The target is a Roadblock/LAMTOR2 domain-containing protein from Acidithiobacillaceae.

Target sequence: MSPERFHELTTQLHTASAQVEGTALISTDGAILYQEGETVADAGLIGIAGAAVMRLAEHIGSGLAECPAQEITIRCEKHAALFMPMGPGTLLMVVLPADADTRILAQPIMAFVEPQGAC

Starting nanobody, numbered sequentially rather than by an antibody scheme: QVQLAETGGGLVQPGGARTLSCAASESILSFLILGWYRQAPGKPRELVAEIKRDGRIKYGDSLKGRFTISRDNAANTVNLQMNNLAPEDTALYYCNAFIETGDVWRGYWGQGTQVTVSS

A model of the two together, with the target as the first chain:
Amino acid sequence: MSPERFHELTTQLHTASAQVEGTALISTDGAILYQEGETVADAGLIGIAGAAVMRLAEHIGSGLAECPAQEITIRCEKHAALFMPMGPGTLLMVVLPADADTRILAQPIMAFVEPQGAC
Amino acid sequence: QVQLAETGGGLVQPGGARTLSCAASESILSFLILGWYRQAPGKPRELVAEIKRDGRIKYGDSLKGRFTISRDNAANTVNLQMNNLAPEDTALYYCNAFIETGDVWRGYWGQGTQVTVSS
């Protein structure tokens, strides 16, 4: 994903929801590639946590339907984080308030996901 | 940290014109994308106009032809010329910038400037 493509994505997220607090693109190696807005954790922890979430989702998805998980939402008292695979080696994190509806973001995000084959 | 400050908002008569300016704390030539967005109360934020470093411009679907975005390098601002304003243009207008800092691409928003078109 290019930086211009990431900016287009974050613009679409803000169009879809006024509640988006922050957005980050994370490599599966744990590095943060792109970031917009405010996040609730430091960059190192976001990278490590994102990689761990992706690995867990892959294991669970393989066990349930032999397919990767399409999204994970982690919901805490004050915030929620939506995680979605974006293509080879990349994961998107979107931070929202705890009561936000993360499902309205799925359509805008899917337009930016690189194809990974049918499931 | 980049700071963005919008000016030029206020009350305007229908059919009137107004120019908004966004001043940046860094050179506007360093930004990959500079843009204007707007948000009416209770509605999602929407693209008004954006200009890329290479000069490519994009306008929101319903705004093309009435609004013009430009960069003023001498003043270090990105400007939005708005013509033939209607009550539907009443909104809080935000400046947005996207830049690379170190190895991370970052997005920034201004605080917004209110444009109110009286009926």

All structures and binding outcomes here are computed predictions, not measurements.

## Variant 1: positions 33 and 107

Q: The starting nanobody, the first baseline, has no reliable placement on the target. What affinity change is expected from mutating its Ile33 to Thr in CDR1 and Gly107 to Tyr in CDR3?

A: A decrease. The placement remains uncertain, so contacts cannot explain why.

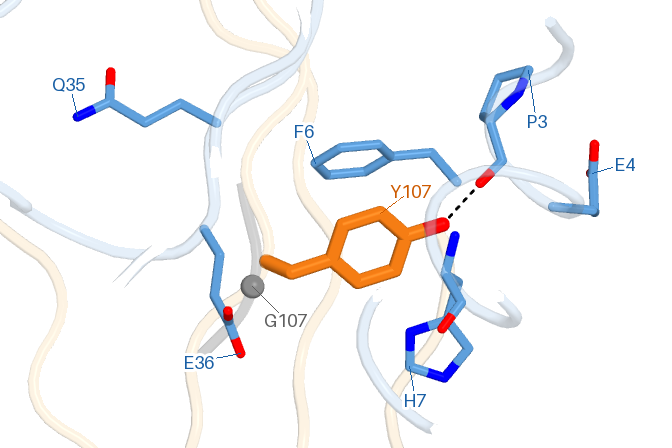
Gly107 to Tyr, with the old residue gray, the new one orange, and target Pro3, Glu4, Phe6, His7, Gln35 and Glu36 blue. The close-ups each come from a single predicted structure, whose polar contacts are dashed; the text goes by what most predictions agree on, which may be fewer bonds.

## Variant 2: position 52

Q: Binder Lys52, in CDR2, has no assignable contacts. Up, down or flat: how does Lys52 to His affect predicted binding?

A: Up, making this the baseline. The nanobody now has a defined placement, with His52 hydrogen bonding to target Glu4. The shorter, stiffer side chain may fit there better than lysine.

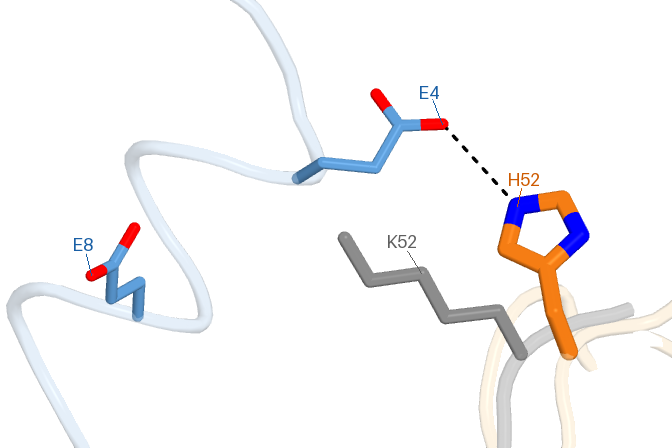
Lys52 to His, beside target Glu4 and Glu8.

## Variant 3: position 106

Q: Binder Arg106, in CDR3, hydrogen bonds to target Gln35. Would Arg106 to Thr be preferred over the baseline?

A: No, the baseline is predicted to bind better. Thr106 keeps the bond, and packing against target Gln35 and His7 grows, but binder His52 loses its bond to target Glu4. That loss may outweigh the gains.

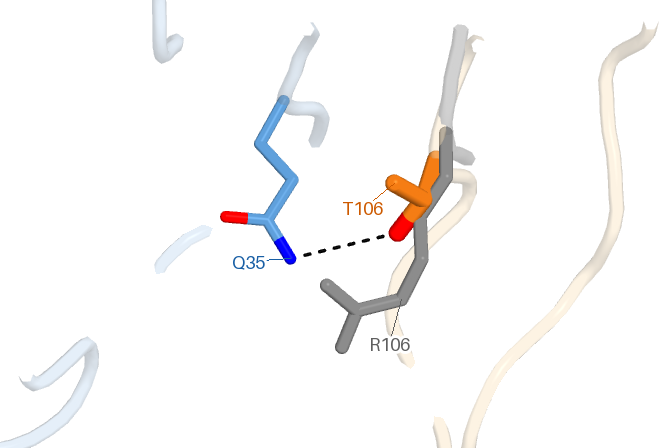
Arg106 to Thr, beside target Gln35.

## Variant 4: position 104

Q: Binder Val104, in CDR3, rests against target Tyr34. Would you keep or drop Val104 to Thr?

A: Drop it; predicted binding suffers. The nanobody can no longer be placed reliably, leaving the cause unclear.

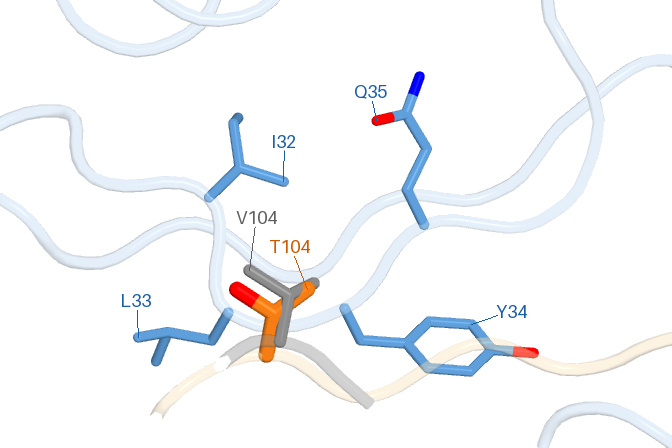
Val104 to Thr, near target Ile32, Leu33, Tyr34 and Gln35.

## Variant 5: position 99

Q: Binder Ile99, in CDR3, makes no consistent target contact. In what direction, if any, would Ile99 to Leu move predicted binding?

A: Upward, and Leu99 joins the baseline. It makes no consistent contact either, so the effect is probably indirect. Binder Tyr37 gains a hydrogen bond to target Thr11, and binder Glu50 replaces Asn96 in bonding to target His7.

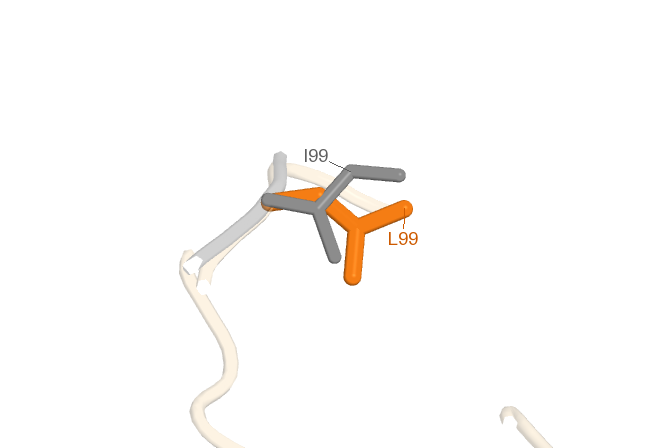
Ile99 to Leu, with no target residue close enough to show.

## Variant 6: positions 50 and 96

Q: Binder Glu50, in CDR2, hydrogen bonds to target His7, which Asn96 in CDR3 only grazes. What affinity change is expected for Glu50 to His with Asn96 to Thr?

A: A large decrease, with no dependable complex. Removing the carboxylate partner of target His7 is a plausible cause, though neither mutation is isolated.

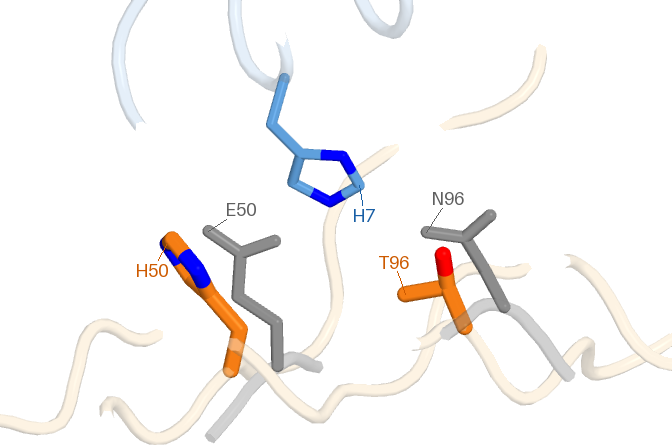
Glu50 to His and Asn96 to Thr, around target His7.

## Variant 7: positions 33, 98 and 108

Q: Binder Ile33 lies against target Glu4 and His7. In CDR3, Phe98 meets target Pro3, Phe6 and His7, while Tyr108 has no regular partner. Is predicted binding up, down or flat with Ile33 to Ala, Phe98 to Leu and Tyr108 to Phe?

A: Down, sharply, and the placement becomes uncertain. Smaller side chains at 33 and 98 may cover the target's helix poorly, but the three effects cannot be separated.

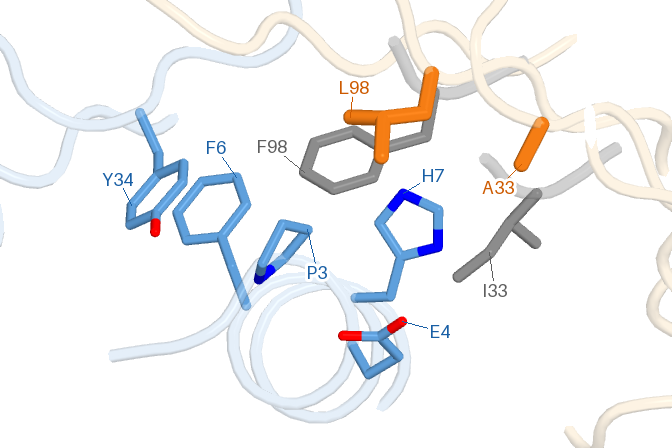
Ile33 to Ala and Phe98 to Leu, with target Pro3, Glu4, Phe6, His7 and Tyr34.

## Variant 8: positions 52, 104 and 106

Q: Binder His52 and Arg106 hydrogen bond to target Glu4 and Gln35 respectively, and binder Val104 touches target Tyr34. Would His52 to Phe, Val104 to Thr and Arg106 to Thr together be preferred over the baseline?

A: Yes, predicted binding is better, and all three carry forward. Phe52 lies against target Glu4, which gains a salt bridge to binder Arg56. Thr104 hydrogen bonds to the backbone of target Ile32 and contacts Ile32 and Gln35. Thr106 also contacts Gln35, while binder Gly107 loses a backbone bond to target Gly37.

No single mutation can take the credit. Each threonine is unfavorable alone in an earlier baseline, so their value seems to depend on context.

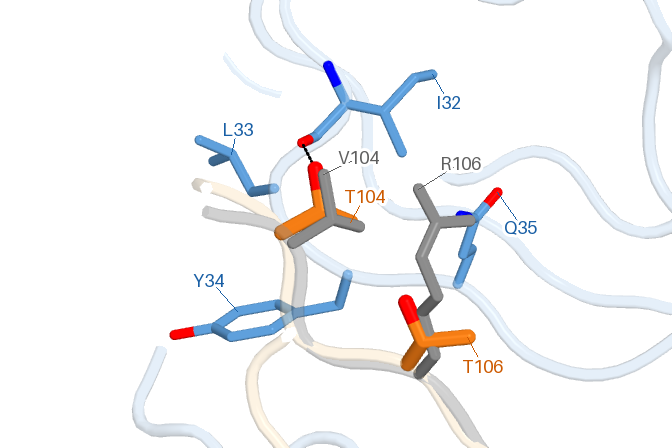
Val104 to Thr and Arg106 to Thr, along target Ile32 through Gln35.

## Variant 9: position 50

Q: Binder Glu50 hydrogen bonds to target His7. Would you keep or drop Glu50 to Ser?

A: Drop it; predicted binding suffers badly. Ser50 has no lasting target contact. Serine can form hydrogen bonds, but it is probably too short to reach His7.

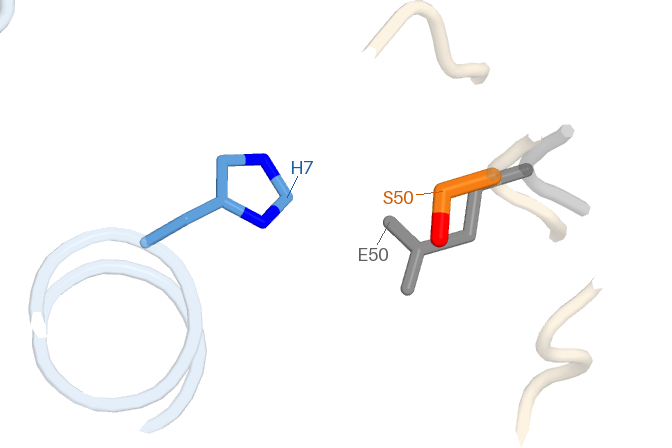
Glu50 to Ser, near target His7.

## Variant 10: position 52

Q: Binder Phe52 rests on target Glu4. Which way, if any, would Phe52 to Arg move predicted binding?

A: Downward. Despite its opposite charge, Arg52 only brushes Glu4. Binder Arg56 loses its salt bridge, and binder Leu32 loses contact with target Pro3. A ring may suit this spot better than a long, flexible cation, consistent with histidine outperforming lysine.

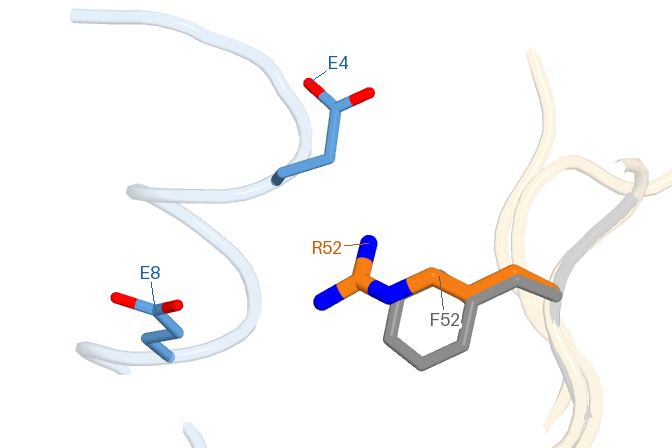
Phe52 to Arg, beside target Glu4 and Glu8.

## Variant 11: positions 32 and 50

Q: Binder Leu32, in CDR1, touches target Pro3 and Glu4, and binder Glu50 bonds to target His7. What affinity change is expected for Leu32 to Asn with Glu50 to Asp?

A: A large decrease. Neither new residue holds a target contact. Binder Tyr37 loses its bond to target Thr11, and binder Phe52 and Arg56 lose their hold on Glu4, although framework Arg45 gains contacts with target Thr11, His14 and Thr15. Aspartate's shorter reach and the loss of leucine's nonpolar surface may both contribute.

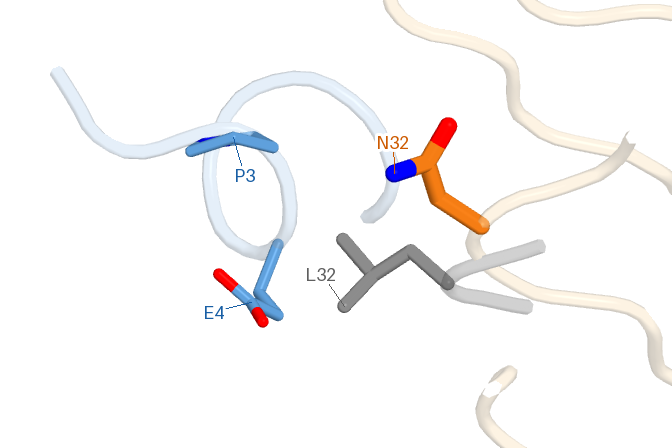
Leu32 to Asn, near target Pro3 and Glu4.

## Variant 12: position 104

Q: Binder Thr104 bonds to the backbone of target Ile32 and touches Ile32 and Gln35. Up, down or flat: how does Thr104 to Val affect predicted binding?

A: Far down. Val104 touches target Tyr34 and Gln35 but misses Ile32. Backbone hydrogen bonds from binder Arg45 to target Thr15 and binder Gly107 to target Gly37 do not compensate. Engaging Ile32, whether by packing or bonding, appears important in this baseline.

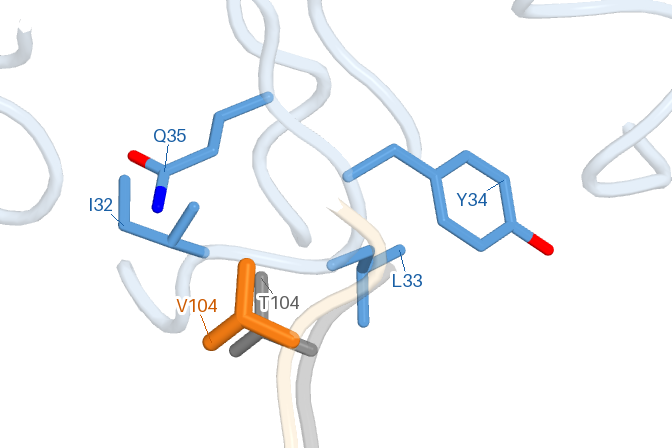
Thr104 to Val, along target Ile32 through Gln35.

## Variant 13: positions 33, 106 and 107

Q: Binder Ile33 touches target His7. Binder Thr106 rests on target Gln35, whose backbone pairs with that of binder Gly107. Would Ile33 to Ser, Thr106 to His and Gly107 to Tyr together be preferred over the baseline?

A: No, the baseline is predicted to bind far better. No convincing placement emerges. Lost nonpolar packing at 33 or added bulk in CDR3 could be responsible.

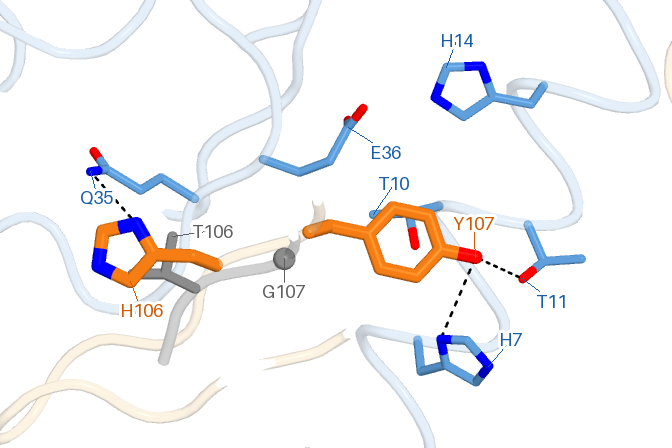
Thr106 to His and Gly107 to Tyr, with target His7, Thr10, Thr11, His14, Gln35 and Glu36.

## Variant 14: positions 31 and 34

Q: Binder Phe31 and Leu34, in CDR1, make no consistent target contact. Would you keep or drop Phe31 to Ile with Leu34 to Ile?

A: Keep them; predicted binding improves, and both enter the baseline. Neither isoleucine steadily touches the target, so contacts do not explain the gain. They might help shape the loop around binder Ile33.

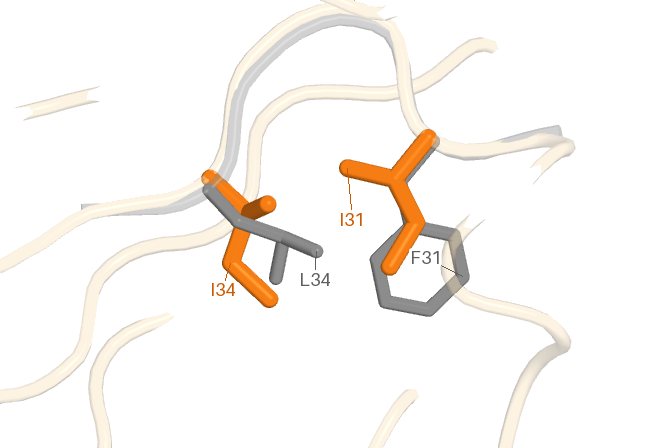
Phe31 to Ile and Leu34 to Ile, with no target residue near enough to draw.

## Variant 15: position 50

Q: Binder Glu50 hydrogen bonds to target His7. In what direction, if any, would Glu50 to Asn move predicted binding?

A: Steeply downward, leaving no reliable placement. Like serine and aspartate, asparagine is shorter than glutamate, again suggesting that reach matters. Losing the charge may also hurt.

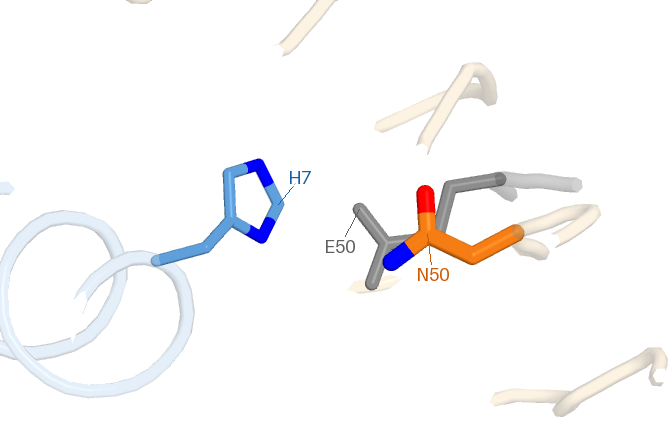
Glu50 to Asn, near target His7.

## Variant 16: position 107

Q: Binder Gly107 shares a backbone hydrogen bond with target Gln35. What affinity change is expected for Gly107 to Ser?

A: A decrease. Ser107 keeps that bond and adds contact with target Glu36, so the contacts offer no explanation. Glycine's backbone freedom may suit this pairing.

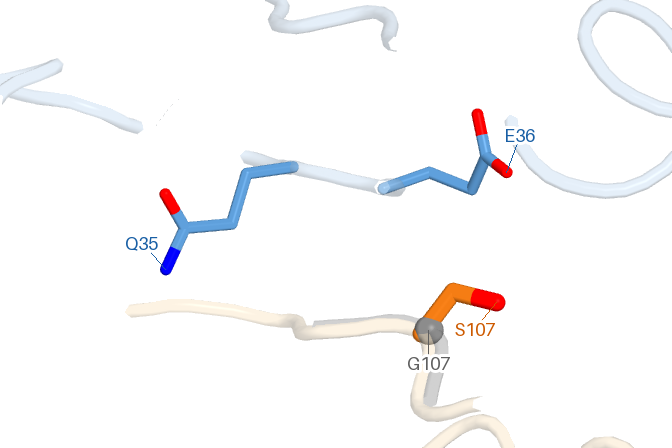
Gly107 to Ser, beside target Gln35 and Glu36.

## Variant 17: position 104

Q: Binder Thr104 contacts target Ile32 and Gln35 and bonds to the Ile32 backbone. Is predicted binding up, down or flat with Thr104 to Ile?

A: About flat, so the baseline keeps threonine. Ile104 loses the hydrogen bond but touches both target residues. Since valine misses Ile32, reaching that residue seems to matter more than the bond itself.

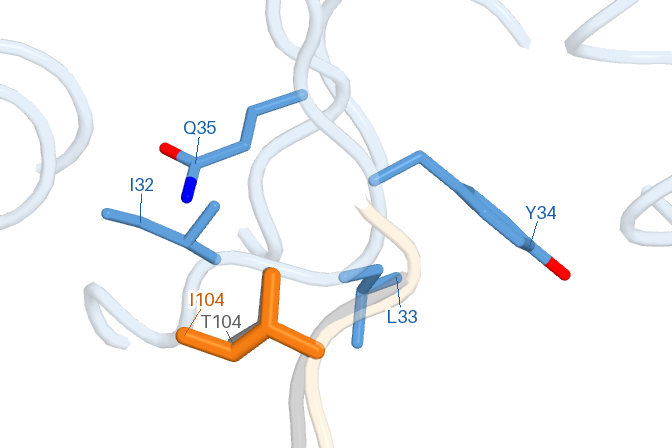
Thr104 to Ile, along target Ile32 through Gln35.

## What this target favors

The best design is variant 14, predicted to bind far better than the start. It carries Phe31 to Ile, Leu34 to Ile, Lys52 to Phe, Ile99 to Leu, Val104 to Thr and Arg106 to Thr.

Final sequence: QVQLAETGGGLVQPGGARTLSCAASESILSILIIGWYRQAPGKPRELVAEIFRDGRIKYGDSLKGRFTISRDNAANTVNLQMNNLAPEDTALYYCNAFLETGDTWTGYWGQGTQVTVSS

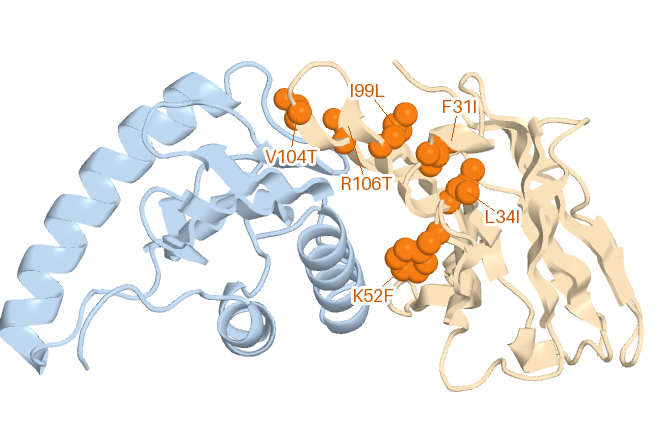
The final complex, with the target pale blue, the binder pale orange and side chains that differ from the start as orange spheres.

Against the target's helix, the predictions favor nonpolar bulk beside polar groups with enough reach. Binder Ile33 and Phe98 together cover target Pro3, Glu4, Phe6 and His7. Binder Glu50 and Tyr37 hydrogen bond to target His7, with Tyr37 also bonding to Thr11, and binder Pro44 touches target Thr15. Target Glu4 takes a ring from binder Phe52 and a salt bridge from Arg56.

Along the target's strand, they favor backbone pairing of binder Trp105 and Gly107 with target Leu33 and Gln35. Threonine or isoleucine at binder position 104 reaches target Ile32 in designs carrying Phe52 and Thr106. Binder Thr106 and Trp109 add hydrogen bonds to target Gln35 and Glu36 respectively. Away from direct contact, binder Leu99 and the Ile31 and Ile34 pair are preferred.

In the binder, the predictions argue against replacing Glu50, placing a long cation at 52, restoring Val104 in the final context, or adding a side chain at 107. Shrinking Ile33 or Phe98 and making Leu32 polar also look unfavorable, though that evidence comes only from combined mutations.